# Side-chain replacements in a minibinder against a UbiC transcription regulator-associated domain

A surface that mixes charged side chains, nonpolar patches and exposed backbone poses a chemical problem: a binder must cover the nonpolar groups while supplying partners for the polar groups that lose water. The site considered here was such a surface, on a UbiC transcription regulator-associated domain-containing protein from Pseudonocardia.

Target sequence: MSHPTSVHGLRRDQDRLIRLLRDSDSATKTLSGWTGSPINLRMVSRRDDMLADSEFADLDLWRTAPVQRREVCLLDARGTVLSAATSVVVLSRLPRAAASELCETDIPLGLVLARLQVRRHTLEVIRKAWAGGEETEVLFEVTARMDIGGIPVAMVHEKYTEDAVHSAVPEAQP

Starting 63-residue minibinder: MTKEERKKLIDELGDEAAKLLQEYIKILLSPDITEEKREKIRKEGNKQFGFNADIFNKIFDSL

A model of the two together, with the target as the first chain:
């Protein structure tokens, strides 16, 4: 018999998930471990663009560059939406095969970049107000930068749902 | 470096990196290029091209 999740338990699980995300190089891997489920990607949109001036500093660029803008959802095996993410990928900084893979397949960005030994750096976490139960299902948002060899290649902005927090598998027993 | 060798290196890049490199080549071949501006472009390119910086450097050094 499952127990109903209390607001106190929800906040504890939220804090734990945030810590796991901060400590990980992969949101997909973190969510897979958190839920005990394979994680599926739903591609919402993908488009070519040029980097905007406001984005230069975060990506350590002095002039515009070709980018891919991606919107995706990450789901568990049952189709529960765990997060919605947007990303900006500096395609000119990637080897040809990786750039082509991002353009031609639905393989998650984090998996493509993991093959290049990417490091993920959490830059900001914004917790949503608890007055939300109204119309929002997003509990917190994460902004992270993905670096290869110390050079930024992508920025990601991830919105995590209440369902993601509720989907925790039990921690190991003493 | 011959024109053929440079073309082969550029062909190893993805389309986005190749386009960007052609823009850098135009800047480096500009009549108003100075050594100060050239060194600034070298530093910029090593960050701009990321994984592709080795190809950028080979072409840069050939110009």

All structures and changes in binding came from computation, not measurement.

In the starting model, binder helix 2 lay against target Arg63, Pro66, Leu91 and Ser92. Helix 3 met the target loop from Asp60 to Thr64, and the following binder loop ran along target Ser92 to Pro95. Each trial made one replacement in the template, meaning the best design up to that point.

## Binder loops and helix 2 around target Ser92

The first trial, F51Y, was expected to leave affinity about the same, and the template was kept. Like phenylalanine, tyrosine in this binder loop made a backbone-to-backbone hydrogen bond with target Arg93 and rested against Leu94 and Pro95. The added hydroxyl found no evident partner.

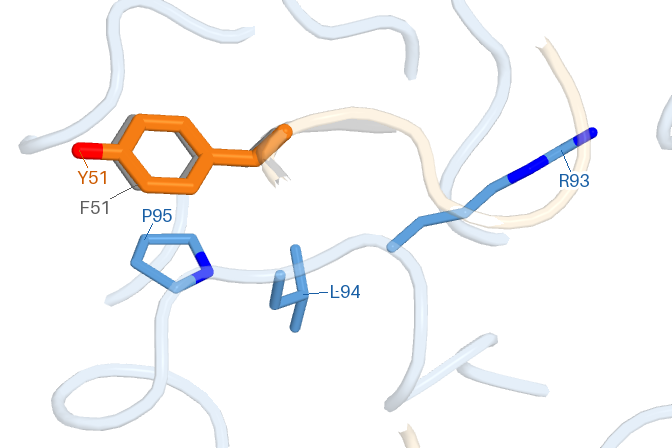
F51Y beside target Arg93, Leu94 and Pro95, with the old side chain gray, the new one orange and target residues blue. Only one of the repeated predictions is pictured each time, with dashes for its possible hydrogen bonds; a bond that most other predictions lack is treated as absent in the text.

A17Q, in helix 2, was expected to reduce affinity sharply. Binder Ala17 had sat against target Ser92, whereas the glutamine variant could not be placed reliably on the target. A space suited to a methyl group probably could not hold the longer amide.

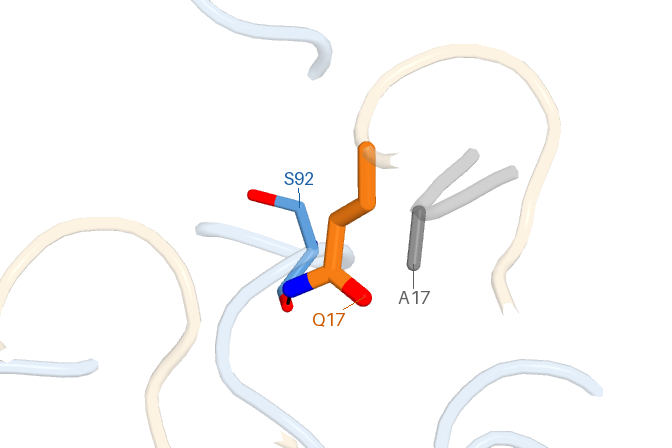
A17Q with target Ser92.

In the loop before helix 2, G14A was expected to hurt badly. Binder Gly14 had only grazed target Arg96, yet alanine left no dependable binding arrangement. That slight contact did not explain the result; the turn may have required a backbone conformation accessible mainly to glycine.

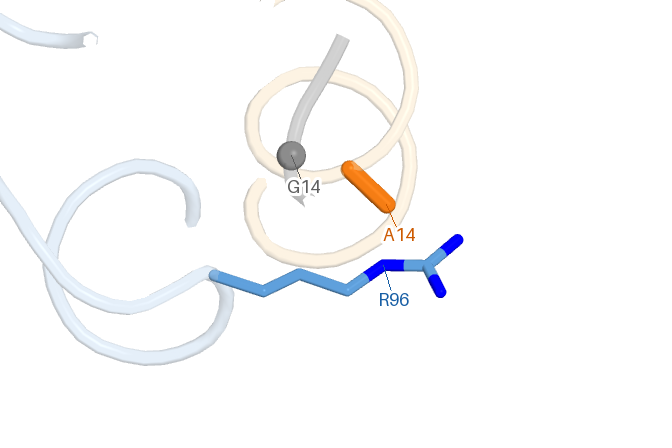
The G14A variant laid onto the template's pose, near target Arg96.

The replacement A17S was expected to reduce affinity. Where alanine had fitted against target Ser92, serine only brushed Ser92 and Pro66. Binder Glu16 and Glu44 lost packing against target Leu91 and Arg63, respectively, although the binder Gln48 backbone gained a hydrogen bond to Ser92. Even a small hydroxyl apparently disturbed the fit.

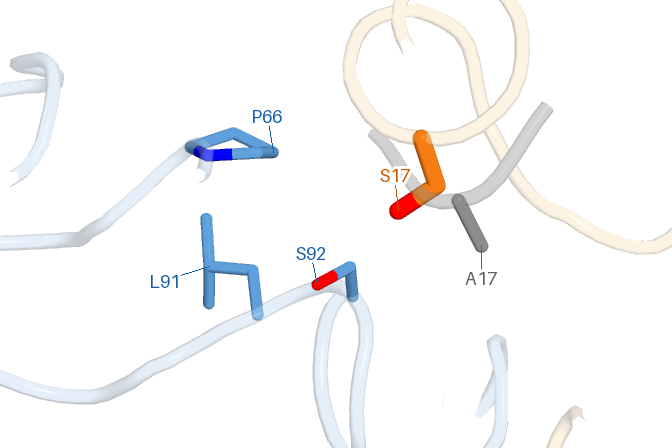
A17S among target Pro66, Leu91 and Ser92.

One helical turn along, L20H was expected to hurt binding. Binder Leu20 had made marginal contact with target Thr64 and Ser92, while histidine lay against Ala65, Pro66 and Ser92 and hydrogen-bonded to the last. Among other shifts, binder Glu16 approached the similarly charged target Asp48, and binder Phe51 lost target Leu94. These changes, or the cost of desolvating the imidazole, may have outweighed the added contacts.

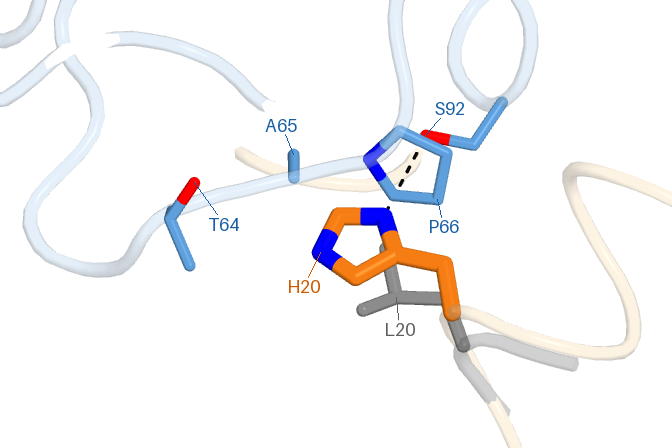
L20H with target Thr64, Ala65, Pro66 and Ser92.

## Helices 2 and 3 between target Trp62 and Ser92

The charge reversal E44K, in helix 3, was expected to reduce affinity. Binder Glu44 had packed against target Trp62 and Arg63 and formed a salt bridge with the arginine. Lysine kept only a glancing contact with Trp62, plausibly because Arg63 repelled its positive charge.

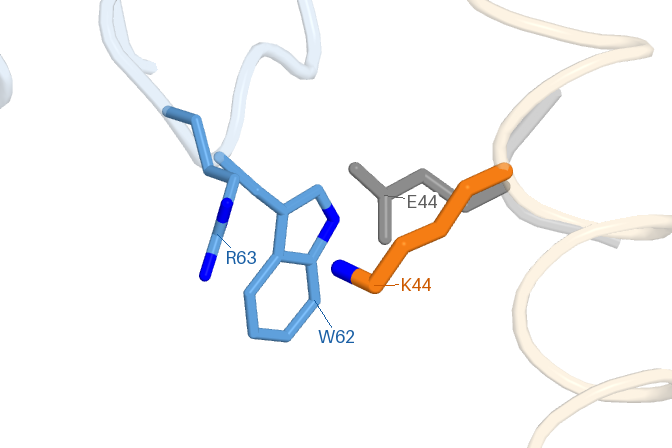
E44K beside target Trp62 and Arg63.

L20F was expected to hurt severely. The light contacts of binder Leu20 with target Thr64 and Ser92 gave way to a complex too uncertain to interpret. Together with the histidine result, this suggested that rigid rings fitted here less well than leucine.

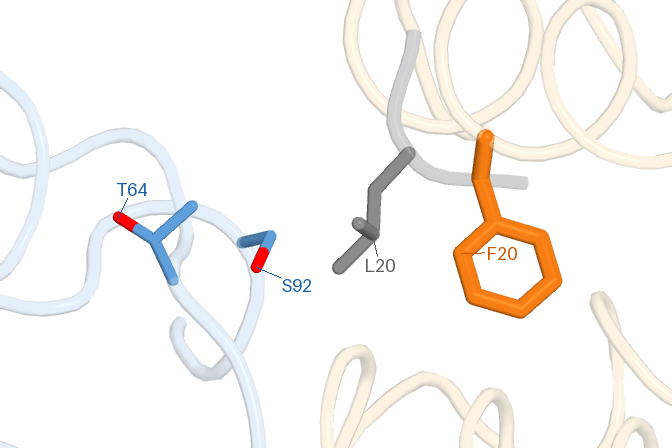
L20F with target Thr64 and Ser92.

At the end of helix 3, F49M was expected to enhance affinity, and the variant became the template. Both side chains merely skimmed target Ser92 and Arg93, so the differences lay elsewhere. Binder Leu20 and Tyr24 gained packing against target Trp62, as did binder Glu16 against target Ser92. Meanwhile, binder Glu44 lost its packing and salt bridge with target Arg63, and the binder Lys47 backbone lost its hydrogen bond to target Arg93. Flexible methionine may have let the helices settle more favorably.

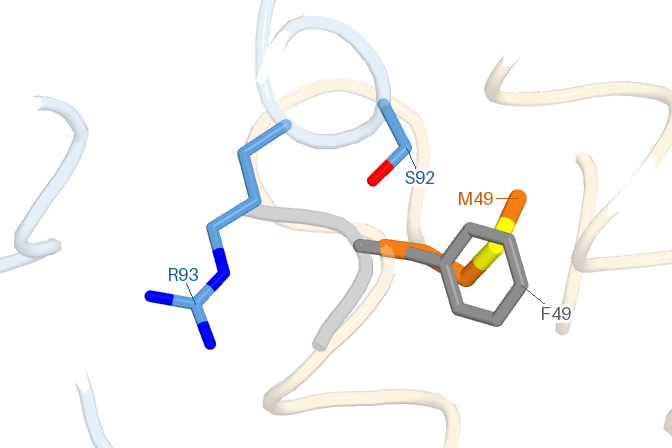
F49M near target Ser92 and Arg93.

## The binder loop along target Arg93 and Pro95

G50F was expected to reduce affinity greatly. Binder Gly50 had lain just within reach of target Arg93 and Ile151, and phenylalanine yielded no trustworthy complex. The ring may have crowded the target or distorted the turn out of helix 3.

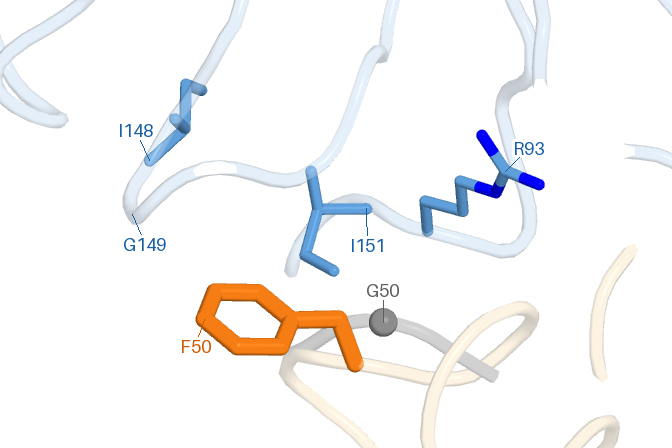
G50F among target Arg93, Ile148, Gly149 and Ile151.

At the adjacent position, F51L was expected to help and was carried forward alongside F49M. Leucine preserved the backbone hydrogen bond with target Arg93 and the packing against Pro95, but exchanged contact with Leu94 for Ile148. A branched aliphatic chain seemed to match this nonpolar patch better than either aromatic ring.

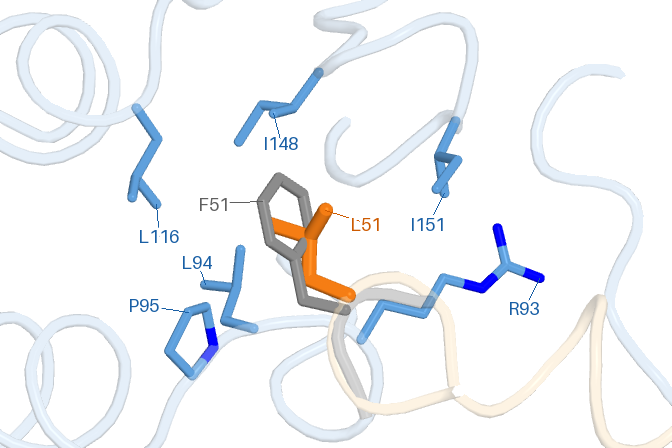
F51L with target Arg93, Leu94, Pro95, Leu116, Ile148 and Ile151.

## The target loop from Asp60 to Arg63

The replacement E44G was expected to hurt considerably. In this template binder Glu44 still leaned on target Trp62, but with glycine the binder's placement became uncertain. Removing the side chain presumably sacrificed that packing and may also have loosened helix 3, since glycine favors helices poorly.

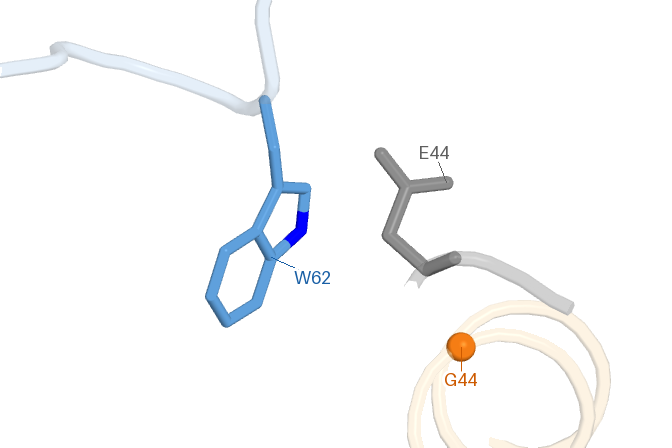
The E44G variant superimposed on the template's pose, beside target Trp62.

K47R was expected to make little difference, so lysine was retained. Binder Lys47, in helix 3, had both packed against target Asp60 and formed a salt bridge with it. Arginine kept only the salt bridge, suggesting that charge mattered more here than shape.

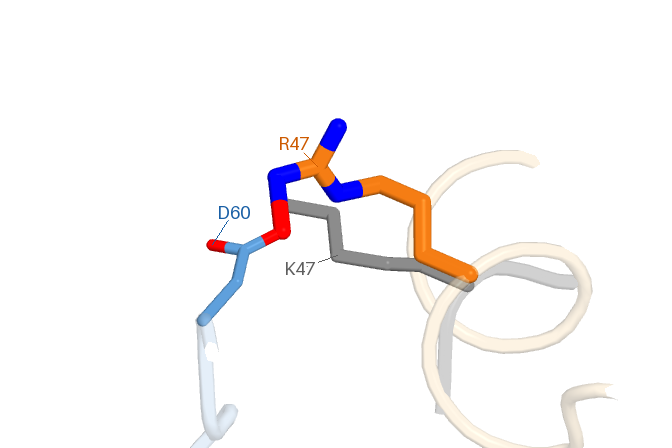
K47R with target Asp60.

In helix 2, Y24W was expected to reduce affinity. Both rings rested against target Trp62, but with tryptophan, binder Leu20 and Ile27 lost their packing on that residue and binder Gln48 lost a hydrogen bond to its backbone. The larger indole appeared to hold its contact at its neighbors' expense.

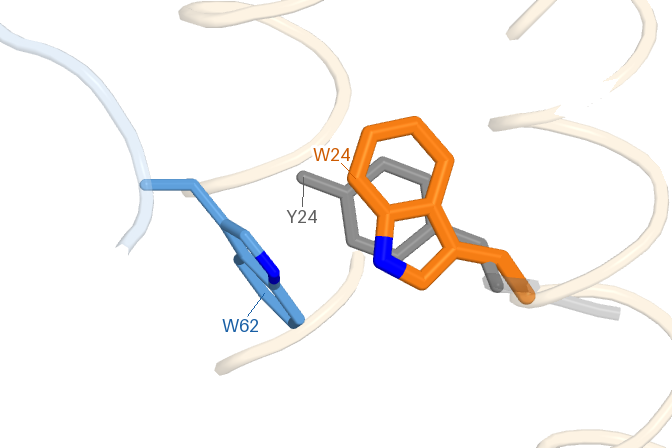
Y24W beside target Trp62.

E44A was expected to enhance affinity and was added to the template. Alanine lay against both target Trp62 and Arg63, where glutamate had reached only Trp62. Hydrogen bonds formed from binder Tyr24 to target Arg63, from the binder Lys47 backbone to target Arg93, and from binder Gln48 to the target Thr64 backbone, while the packing gained with F49M was lost. A small, uncharged, helix-favoring residue probably allowed close approach without lysine's repulsion or glycine's flexibility.

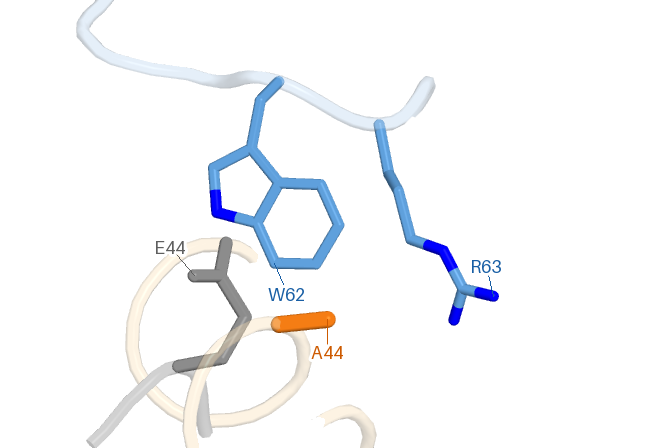
E44A with target Trp62 and Arg63.

## The surface around target Thr64 and Ser92

Q48V, in helix 3, was expected to hurt. Valine retained the main-chain hydrogen bond to target Ser92 but had no amide to bond with the Thr64 backbone. Binder Tyr24 also lost its bond to target Arg63, and binder Ala44 its contact with target Trp62. New packing of binder Leu20 against target Pro66 evidently did not compensate.

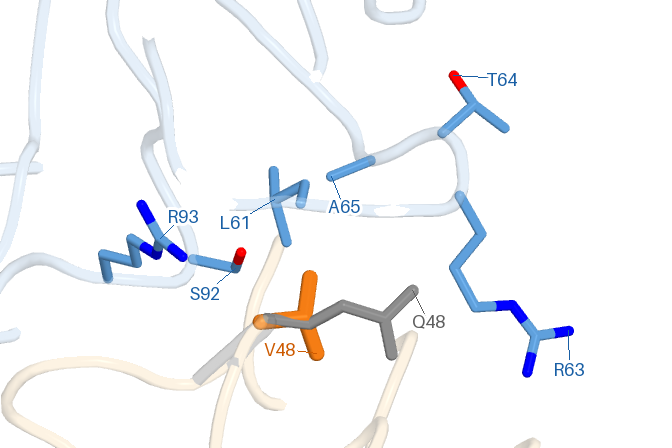
Q48V among target Leu61, Arg63, Thr64, Ala65, Ser92 and Arg93.

At the same position, Q48R was expected to reduce affinity steeply. The main-chain bond to target Ser92 again survived, while the bond to target Thr64 and that between binder Tyr24 and target Arg63 disappeared. Arginine can donate hydrogen bonds, but its length and its positive charge near two target arginines probably made it a poorer substitute than valine.

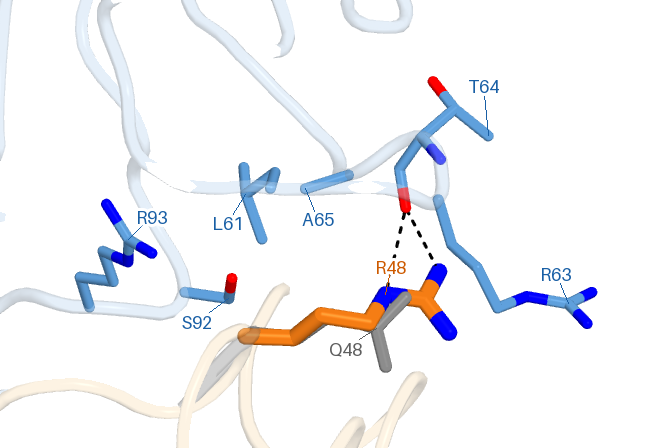
Q48R with target Leu61, Arg63, Thr64, Ala65, Ser92 and Arg93.

A17Y was expected to hurt greatly. Binder Ala17 had remained against target Ser92, and tyrosine produced no credible bound model. As with glutamine and serine, the likely cause was a lack of room for anything beyond a methyl group.

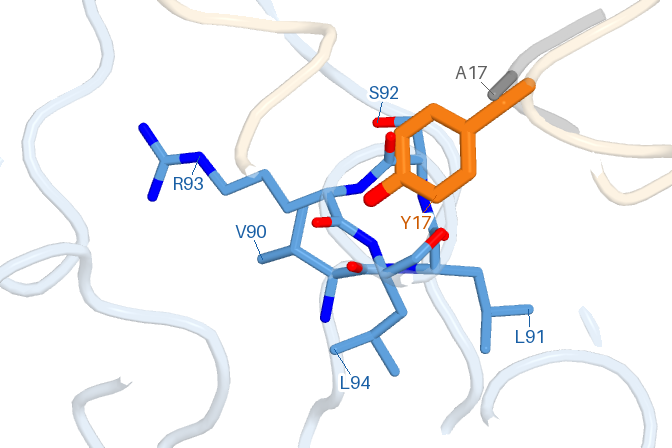
The A17Y variant laid onto the template's pose, with target Val90, Leu91, Ser92, Arg93 and Leu94.

## The whole interface

The best design overall combined F49M, F51L and E44A. Together these replacements were expected to enhance affinity greatly over the starting design, and the interface was modelled with confidence.

Final sequence: MTKEERKKLIDELGDEAAKLLQEYIKILLSPDITEEKREKIRKAGNKQMGLNADIFNKIFDSL

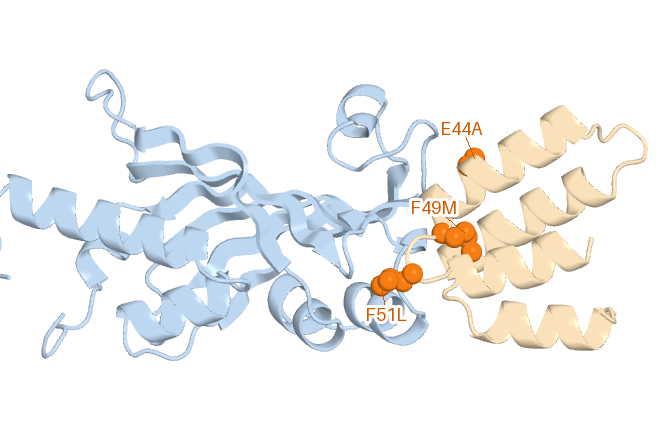
The final complex, with the target pale blue, the binder pale orange and side chains that differ from the start shown as orange spheres.

The predictions favored a binder that approached closely and satisfied the target's exposed backbone. Along the target loop, they favored glutamine at binder position 48 to reach the Thr64 backbone, alanine at 44 against Trp62 and Arg63, tyrosine at 24 to hydrogen-bond with Arg63, and lysine or arginine at 47 opposite Asp60. Around target Ser92, they preferred binder Ala17, Leu20 and Met49, with binder Leu51 covering target Pro95 and Ile148 while its backbone paired with that of Arg93.

Several binder positions contributed contacts but were never varied: Asn52 bonded to the backbone of target Ser92 and Leu94, the Asp11 backbone bonded to target Arg96, and Lys43 rested on target Trp62. Binder Glu16 covered target Pro66 and Leu91, although it sat near the like charge of target Asp48.

The predictions disfavored enlarging binder Gly14, Ala17 or Gly50, placing rings at position 20 or tryptophan at 24, using lysine or glycine at 44, and exchanging Gln48 for valine or arginine. Overall, they favored compact side chains and well-placed hydrogen bonds over added bulk.